# Shaping a nanobody against a bacterial GxxExxY protein

Target, a bacterial GxxExxY protein: MSTGSLIHSEISKAIIGSAMTVLNTLKPGLSEKAYENALVIELRKRGHQVNQQKRHDVFYDGILIDTLIPDMIVDELVIADPKVKDDFTPTDQAQVIGYLAISGLKLALLLNFKHADLQWKRVVR

Starting nanobody: QVQLVESGGGLVQAGGSLRLSCAASRSVSSIYFMGWYRQAPGKQRELVADIENDGETEYADSVKGRFTIARDNAKNTAYLQMNSLKPEDTAVYYCNALLGGPSAELLWGQGTQVTVSS

Modelled complex:
């Protein structure tokens, strides 16, 4: 089957480029929420549809057991998940796999704004 | 302004080879991705091949084993070697690149026609 880096490649490059612009403008040292909000603004300026903080309830046997809230969904196709941390962890990947499973989407991007250069990781379901 | 310039397209018989080039018009500090897309008449644009700044490559299933993407970072150029060409490869081929800088944006070339006759 196709590799993860090729799925939605045009949208993912647009998200990464927008995130780079945000980081180059604001520099490291702000909160995760600040980079999230700035990325939403930048993506919308570039003409992308962004659904921010959409709630997805999780049920087991009719009982609400969790609510998953992806930071943003870009063009109804790609989840973007801003982080501010030293490195990505297996927990970060597991979280976005959960988002993909509940949303029915196939690609999430982890975006790390901690350092001078943007780090990213594609997670494909 | 930085522009991407494609070259190397043309008419070729099935089974033949072509090499496409995509060069940035000016020297740039960083190019994170370079990739090739194609669009045949009446079809959506599709990814063909992509190469990251660390050399990691990805290919569409339809071209694996026949096409090879490479980059020359000193020349800010990506190459697409297309072997064993088929009539189904006929399309306008577009290069794109994600350039670093204050306003990191995705740039597109104007396209180069590849026509494969049987």
């Amino acid at each position: 089957m196709s590799t993860g880096s090729l799925i939605h490649s045009e949208i993912s490059k647009a998200i990464i480029g927008s995130a780079m612009t945000v980081l180059n403008t604001l520099k490291p040292g702000l909160s995760e929420k600040a980079y999230e909000n700035a990325l939403v603004i930048e993506l919308r300026k570039r003409g992308h549809q962004v659904n921010q903080q959409k709630r997805h309830d999780v049920f087991y046997d009719g009982i609400l057991i969790d609510t998953l809230i992806p930071d943003m969904i870009v063009d109804e196709l790609v989840i973007a998940d801003p982080k501010v941390k030293d490195d990505f962890t297996p927990t970060d990947q597991a979280q976005v796999i959960g988002y993909l499973a509940i949303s029915g989407l196939k690609l999430a991007l982890l975006l790390n704004f901690k350092h001078a250069d943007l780090q990213w990781k594609r997670v494909v379901r | 302004q930085v522009q991407l310039v494609e070259s190397g397209g043309g008419l070729v018989q099935a089974g033949g080879s072509l090499r496409l080039s995509c060069a940035a018009s000016r020297s740039v500090s960083s190019i994170y991705f370079m990739g090739w897309y194609r669009q045949a008449p009446g079809k959506q644009r599709e990814l063909v091949a992509d190469i990251e700044n660390d050399g990691e490559t990805e290919y569409a299933d339809s071209v694996k084993g026949r096409f090879t993407i490479a980059r020359d970072n000193a020349k800010n150029t990506a190459y697409l070697q297309m072997n064993s060409l088929k009539p189904e490869d006929t399309a306008v081929y577009y290069c794109n690149a994600l350039l670093g800088g204050p306003s990191a944006e995705l740039l597109w070339g104007q396209g180069t026609q590849v026509t494969v006759s049987s």

The site centres on a target helix running from Ser9 to Asn24, flanked by a loop carrying target Leu6 and a strand carrying target Trp120 and Arg122. At the start, the nanobody surrounds target Lys13: Asp50 forms a salt bridge, Asn96 makes a hydrogen bond, and Phe33 and Leu106 pack against it.

All structures and binding outcomes here come from computation rather than experiment. Numbering is sequential along each chain, not an antibody scheme, and residues belong to the nanobody unless marked as the target's. Each mutant is made from and compared with the reference, the best design so far.

## Mutant 1

What happens to binding in the mutant carrying Asp50Tyr and Glu58Thr?

Result: It is predicted to go down sharply, so the starting design remains the reference.

Both positions lie in CDR2, where Asp50 pairs with target Lys13 and Glu58 rests against target Ser5 and Leu6. The mutant cannot be placed reliably. Replacing the lysine's charge partner with a bulky neutral ring is a plausible cause, though Thr58 may contribute.

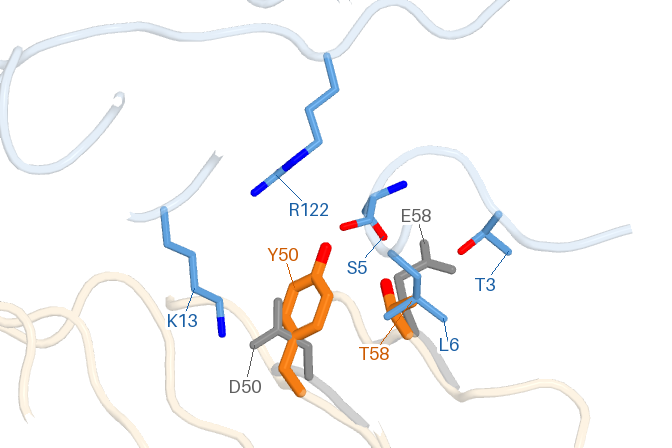
Glu58Thr and Asp50Tyr laid onto the reference pose near target Ser5, Leu6 and Lys13, with old side chains gray, new ones orange and target residues blue. Throughout, dashed lines are the polar contacts of just the one model drawn; the text goes by what most predictions agree on, which may be fewer bonds.

## Mutant 2

In what direction, if any, would Asp50Asn with Glu105Arg move binding?

Result: Steeply downward, by prediction. Neither substitution is kept.

No dependable pose emerges. Asparagine keeps the size of Asp50 but lacks the charge for a salt bridge to target Lys13. In CDR3, Glu105 grazes target Arg46, which an incoming arginine could repel.

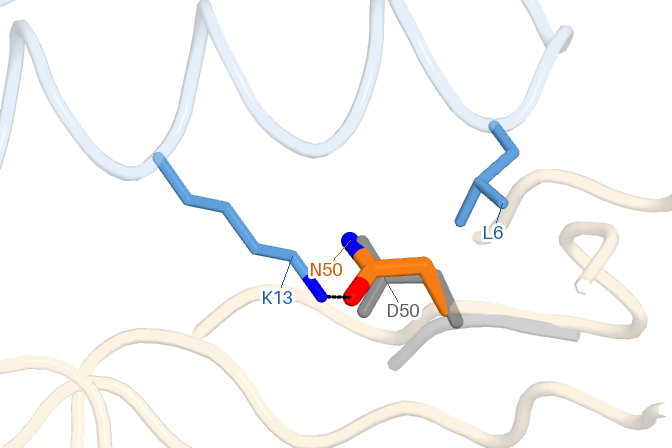
Asp50Asn beside target Leu6 and Lys13.

## Mutant 3

If we introduce Glu52Asp and Ala104Pro, should we expect the binder to improve?

Result: Yes, a large improvement is expected. This mutant becomes the reference.

Shortening CDR2 residue 52 trades a salt bridge with target Arg122 for slight contact with target Leu6. In CDR3, Ala104 lies against target Gly17 and Met20, with backbone hydrogen bonds to target Thr21 and Arg46; Pro104 instead rests on target Met20 and Asn24.

The pose shifts: Asp50 replaces Tyr37 in bonding to target Ser9, Phe33 leaves target Trp120 and gains target Leu6, and Arg45 loses its salt bridge to target Glu10. The new seating, perhaps helped by a stiffer loop, seems to outweigh the lost bonds.

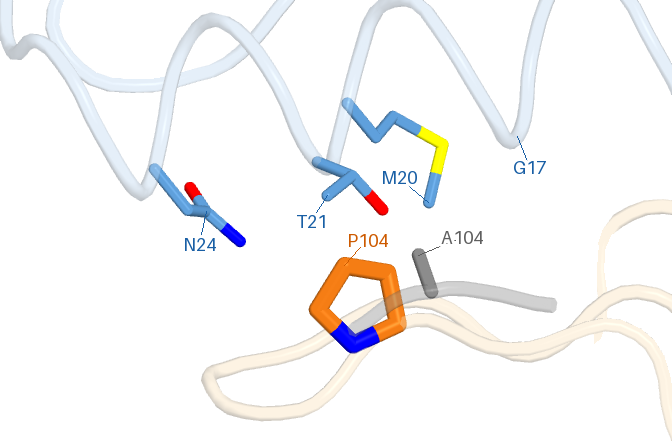
Ala104Pro beside target Gly17, Met20, Thr21 and Asn24.

## Mutant 4

Briefly: what do Tyr32Met and Pro104Tyr do to binding?

Result: They greatly impair predicted binding, and the reference stands.

Tyr32 in CDR1 leans on target Met20 and Trp120, while Pro104 meets target Met20 and Asn24. The mutant has no trustworthy pose. Losing the aromatic ring at 32, crowding the helix at 104, or both could be responsible.

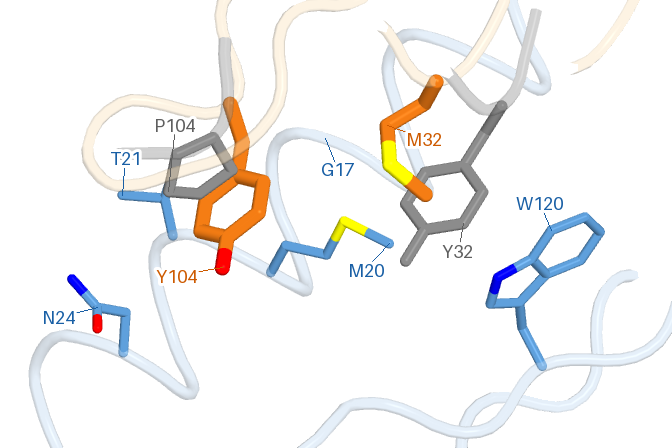
Pro104Tyr and Tyr32Met near target Met20, Asn24 and Trp120.

## Mutant 5

What happens to binding with Leu99Tyr and Pro102Leu?

Result: It is predicted to stay about where it is. The reference is unchanged.

Before and after, these CDR3 positions only brush target Met20 and Asn24, respectively, which may explain their tolerance. Elsewhere, Glu105 gains a salt bridge to target Arg46 while Pro104 loses its packing, changes that may cancel.

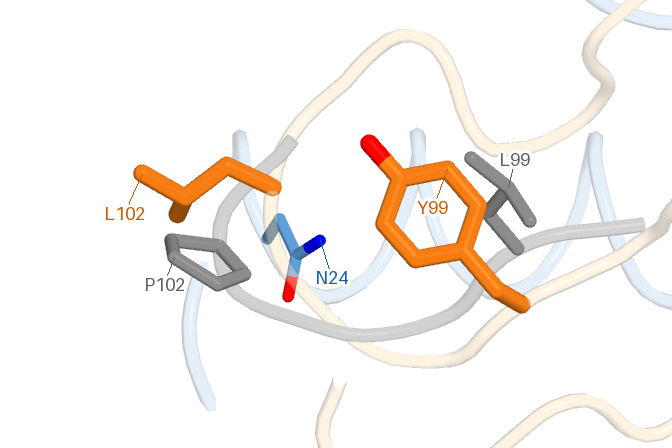
Pro102Leu and Leu99Tyr with target Asn24.

## Mutant 6

In what direction, if any, would Gly35Pro and Ile51Met move binding?

Result: Far downward in the prediction, so both are dropped.

Gly35 in CDR1 scarcely reaches target Lys13, and Ile51 in CDR2 only skims target Leu6. Such light contacts do not explain why the mutant finds no reliable pose. Proline may distort the nanobody strand running through position 35.

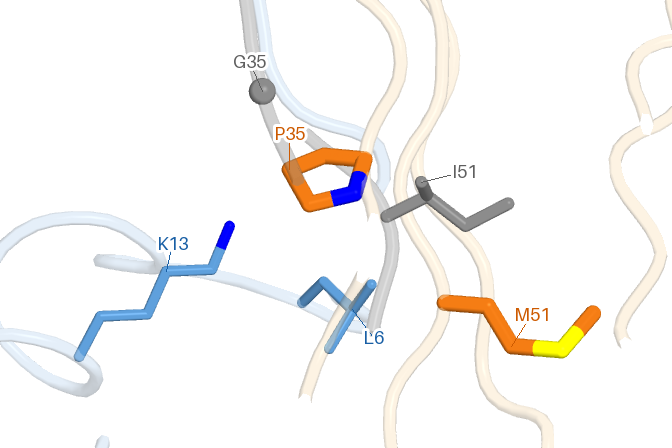
Gly35Pro and Ile51Met near target Leu6 and Lys13.

## Mutant 7

If we introduce Tyr32Leu and Pro104Ile, should we expect an improvement?

Result: No, expect a large decline. The reference stays.

Both new side chains are hydrophobic, which might suit target Met20, the shared partner of Tyr32 and Pro104. Yet the mutant's placement is uncertain. Shape may matter more than oiliness here, since neither branched side chain reproduces the ring it replaces.

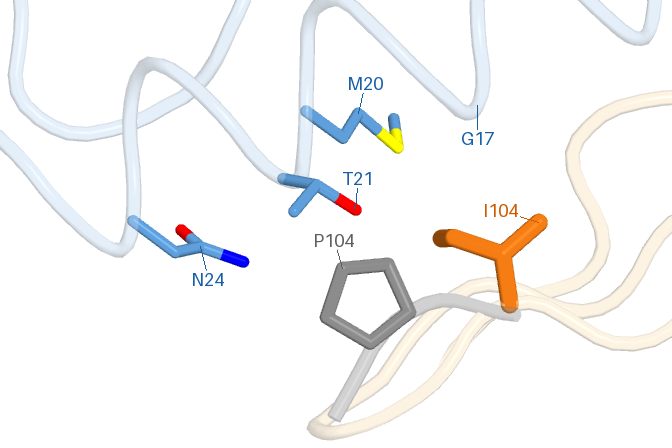
Pro104Ile beside target Gly17, Met20, Thr21 and Asn24.

## Mutant 8

Briefly: how do Phe33Leu and Gly100His affect binding?

Result: They are predicted to impair it severely. Neither carries forward.

Phe33 in CDR1 covers target Leu6 and Lys13, and Gly100 in CDR3 lies at the edge of target Met20. Without a credible mutant pose, the cause is open: leucine may give up packing while adding no polar bond, or histidine may crowd the loop.

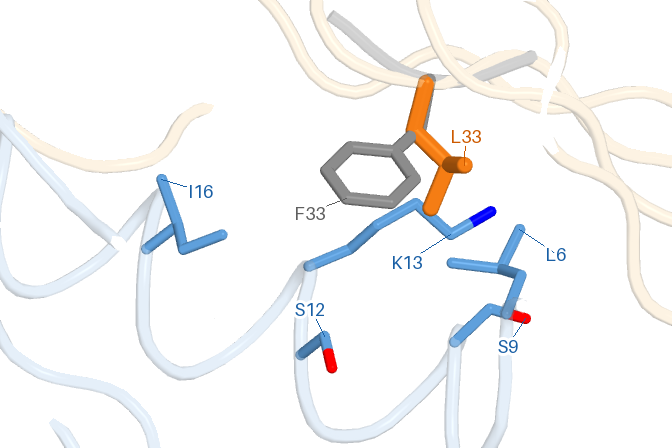
Phe33Leu laid onto the reference pose near target Leu6, Lys13 and Ile16.

## Mutant 9

What happens to binding with Asp50Tyr and Gly101Ile?

Result: Predicted binding falls sharply, and the reference holds.

Asp50 now bonds to both target Ser9 and Lys13, whereas Gly101 in CDR3 hardly meets target Asn24. The mutant cannot be positioned with confidence. As in mutant 1, tyrosine probably fits this polar spot poorly, although isoleucine could also strain the loop.

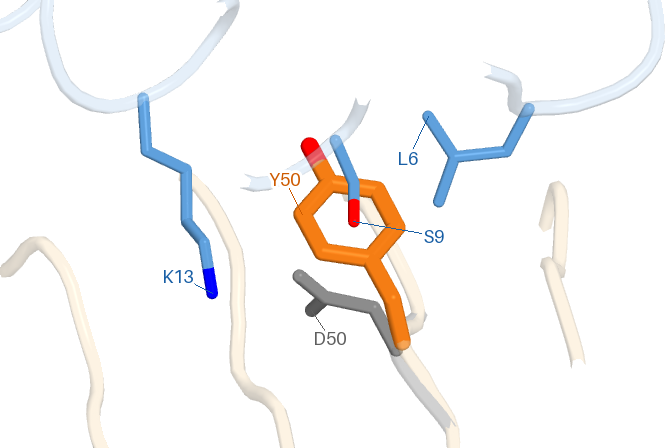
Asp50Tyr laid onto the reference pose near target Leu6, Ser9 and Lys13.

## Mutant 10

In what direction, if any, would Phe33Asp and Gly100Asn move binding?

Result: Upward, by prediction. This mutant becomes the reference.

Asp33 gives up the phenylalanine's contact with target Leu6, still packs against target Lys13, and adds a salt bridge to target Arg122. An acid plausibly suits this positively charged patch. Asn100 hydrogen-bonds to target Asp117, where glycine only grazes target Met20. Meanwhile, Glu105 settles onto target Met20 and Thr21 as Pro104 loses its packing. Either substitution could supply the gain.

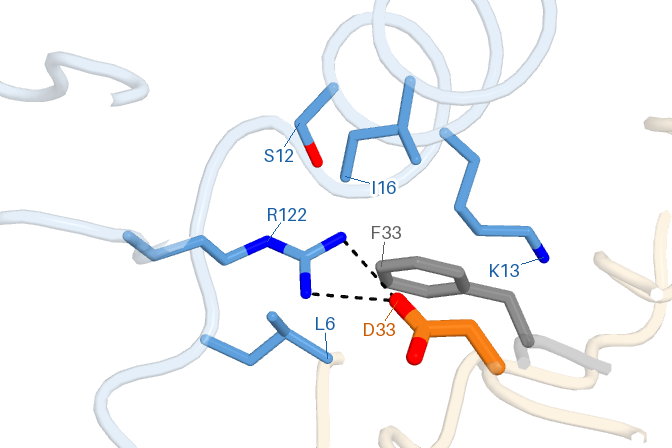
Phe33Asp among target Leu6, Lys13, Ile16 and Arg122.

## Mutant 11

If we introduce Asp52Glu and Glu105Lys, should the binder improve?

Result: No, a steep decline is expected. Both are discarded.

In the reference, Asp52 sits against target Leu6, and Glu105 lies along the helix, hydrogen-bonding to target Thr21 and Asn24. The mutant yields no convincing pose. Extra length at 52 may disturb the seating, and lysine cannot accept hydrogen bonds as glutamate does.

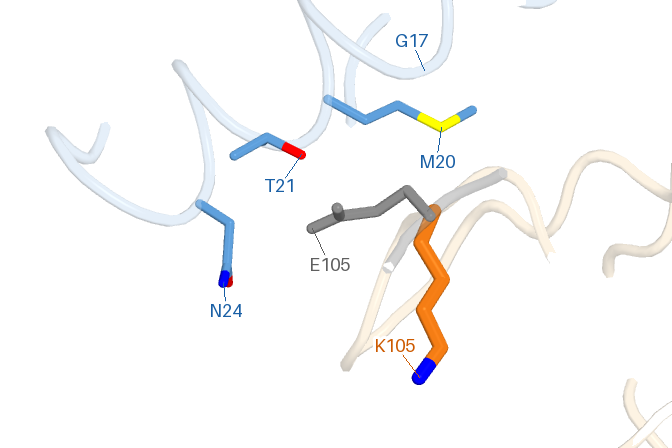
Glu105Lys beside target Met20, Thr21 and Asn24.

## Mutant 12

Briefly: what do Asp50Glu and Gly101Ser do to binding?

Result: They strongly impair modelled binding. The reference is retained.

Glu50 keeps the bonds to target Ser9 and Lys13, and Ser101, like glycine, only brushes target Asn24. Framework Tyr37 and Leu47 gain contacts, but Asp52 leaves target Leu6, and Glu58 loses target Ile7 and the backbone of target His8. The longer acid may preserve its own bonds while pushing its neighbours off the target loop.

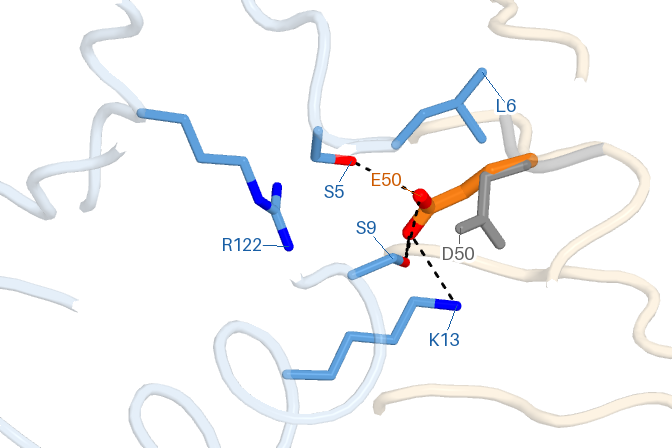
Asp50Glu near target Leu6, Ser9 and Lys13, with the reference laid onto the mutant's pose.

## Mutant 13

What happens to binding with Asp33Glu and Leu98Ile?

Result: It is predicted to drop a long way, so neither is adopted.

Asp33 touches target Lys13 and pairs with target Arg122, while Leu98 in CDR3 nestles against target Lys13 and Ile16. Both substitutions conserve chemistry, yet no reliable pose results. Length or branching probably matters this close to the lysine.

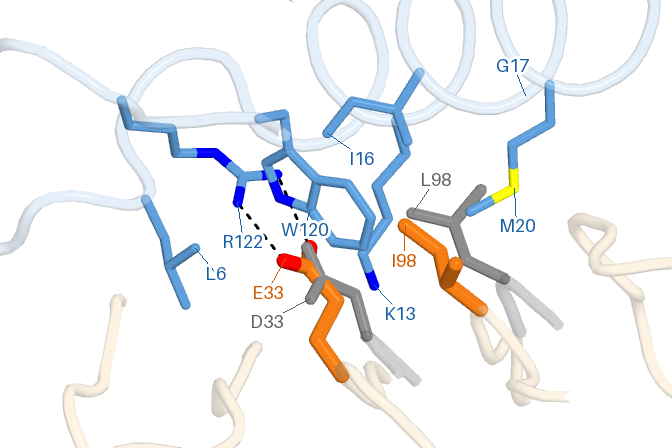
Leu98Ile and Asp33Glu among target Lys13, Ile16, Met20 and Arg122.

## Mutant 14

In what direction, if any, would Asp50Glu and Leu106Phe move binding?

Result: Sharply downward, as computed. The reference stands.

Asp50 and CDR3 Leu106 both press against target Lys13, and with both enlarged the pose becomes uncertain. Crowding around the lysine is a reasonable inference. Glu50 also appears in mutant 12, so phenylalanine cannot be singled out.

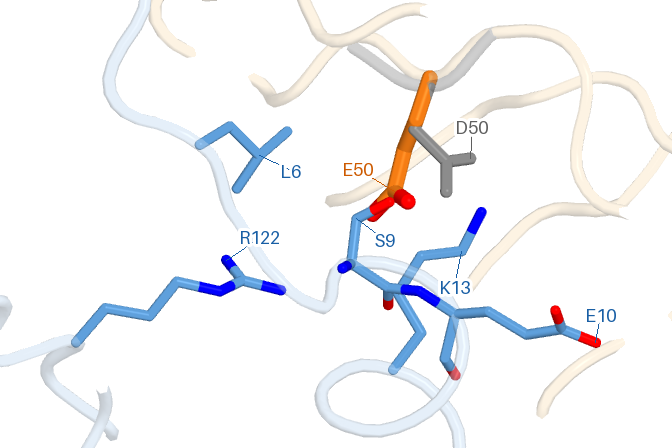
Asp50Glu laid onto the reference pose near target Leu6, Ser9 and Lys13.

## Mutant 15

If we introduce Asp52Glu and Glu105Ala, should we expect an improvement?

Result: No, expect a large decline. Neither substitution is kept.

Glu52 exchanges packing against target Leu6 for a salt bridge to target Arg122, and Ala105 loses the glutamate's hold on target Met20, Thr21 and Asn24. The pose shifts, returning Pro104 to the helix but costing Asp50 its packing against target Ser9 and Lys13. Together with mutant 3, this suggests that the bridge from position 52 accompanies a poorer seating.

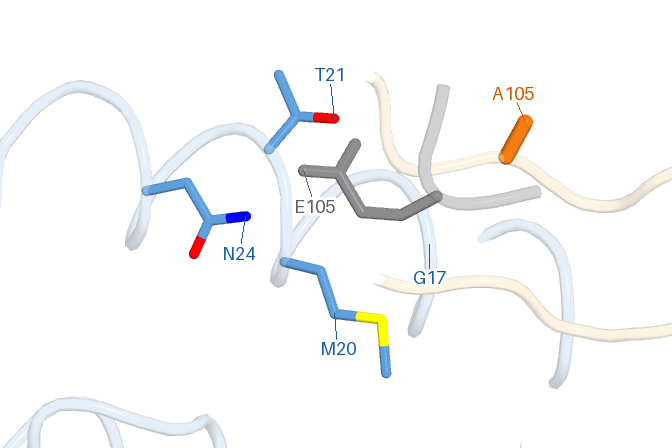
Glu105Ala beside target Met20, Thr21 and Asn24.

## Mutant 16

Briefly: how do Ser103Thr and Leu106Tyr affect binding?

Result: They are predicted to impair it greatly. The reference stays.

Ser103 in CDR3 has no consistent partner, while Leu106 flanks target Lys13. The mutant cannot be placed dependably. As in mutant 14, an aromatic ring may be too large at 106, though threonine could also alter the loop.

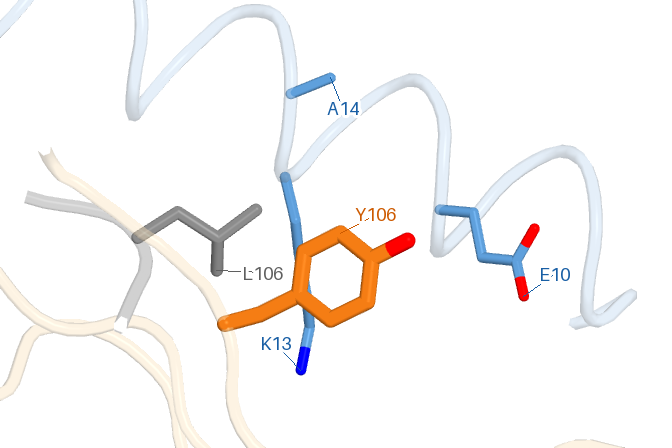
Leu106Tyr near target Glu10, Lys13 and Ala14.

## Mutant 17

What happens to binding with Glu56Asn and Pro104Gly?

Result: It is predicted to go up. This mutant becomes the reference.

In CDR2, Glu56 hydrogen-bonds to target Thr3; Asn56 instead bonds to the backbone of target Gly4 and packs along target Gly4, Ser5 and Leu6. Neighbouring Thr57 gains a backbone pairing with target Gly4. Pro104 has no steady contact by this stage, whereas the Gly104 backbone bonds to target Asn24.

Elsewhere, the Asp33 backbone bonds to target Lys13, Asn100 switches from target Asp117 to the backbone of target Leu118, and Tyr32 and Glu105 release target Met20. The smaller residues may let the backbones approach more closely, though their effects cannot be separated.

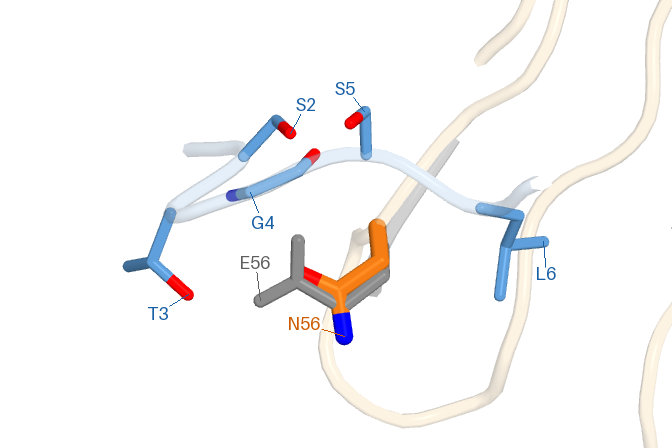
Glu56Asn beside target Thr3, Gly4, Ser5 and Leu6.

## Mutant 18

In what direction, if any, would Leu99Tyr and Gly104Phe move binding?

Result: Downward, by prediction. The reference is unchanged.

Residue 99 still only skims target Met20, while Phe104 loses the glycine's bond to target Asn24 and finds no stable partner. Hydrogen bonds from Asp33, Asn100 and Pro102 also disappear, despite new contacts from Tyr32, Tyr37 and Leu98. Since mutant 5 tolerates Leu99Tyr, bulk at 104 is the likelier cause.

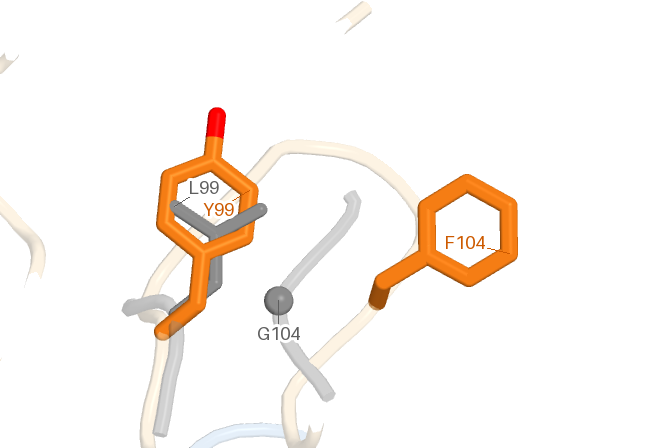
Gly104Phe and Leu99Tyr, with the reference laid onto the mutant's pose and no target residue close enough to draw.

## What this target wants

The best design overall is mutant 17: QVQLVESGGGLVQAGGSLRLSCAASRSVSSIYDMGWYRQAPGKQRELVADIDNDGNTEYADSVKGRFTIARDNAKNTAYLQMNSLKPEDTAVYYCNALLNGPSGELLWGQGTQVTVSS

It carries Phe33Asp, Glu52Asp, Glu56Asn, Gly100Asn and Ala104Gly, and is predicted to bind far better than the start.

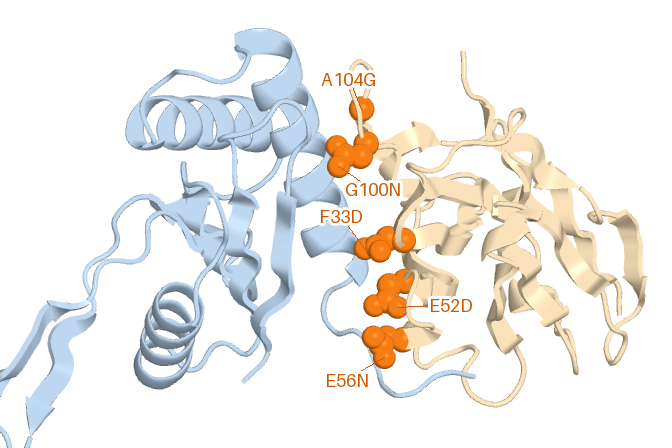
The final complex, with the target pale blue, the nanobody pale orange and side chains that differ from the start as orange spheres.

Because substitutions come in pairs, preferences at single positions are inferences. The predictions favor a close-fitting pocket for target Lys13: Asp50 supplies the opposite charge, Asn96 a hydrogen bond, and Leu98 and Leu106 the aliphatic walls. Asp33 joins this pocket and pairs with target Arg122, while aromatic Tyr32 rests on target Trp120.

Along the target's N-terminal loop, they favor short polar side chains at 52 and 56, supported by hydrogen bonds from Thr57 and Glu58 to the target backbone. In CDR3, they favor asparagine at 100 and a compact residue at 104, with the loop's backbone bonding to target Asn24. Side chains at 99 and 102 appear more forgiving.

The predictions argue against replacing Asp50 or Tyr32, placing bulky residues at 104 or aromatics at 106, and introducing proline at 35 or positive charge or alanine at 105. They also caution against treating the two acids as interchangeable: at 33, 50 and 52, the favored designs carry the shorter aspartate.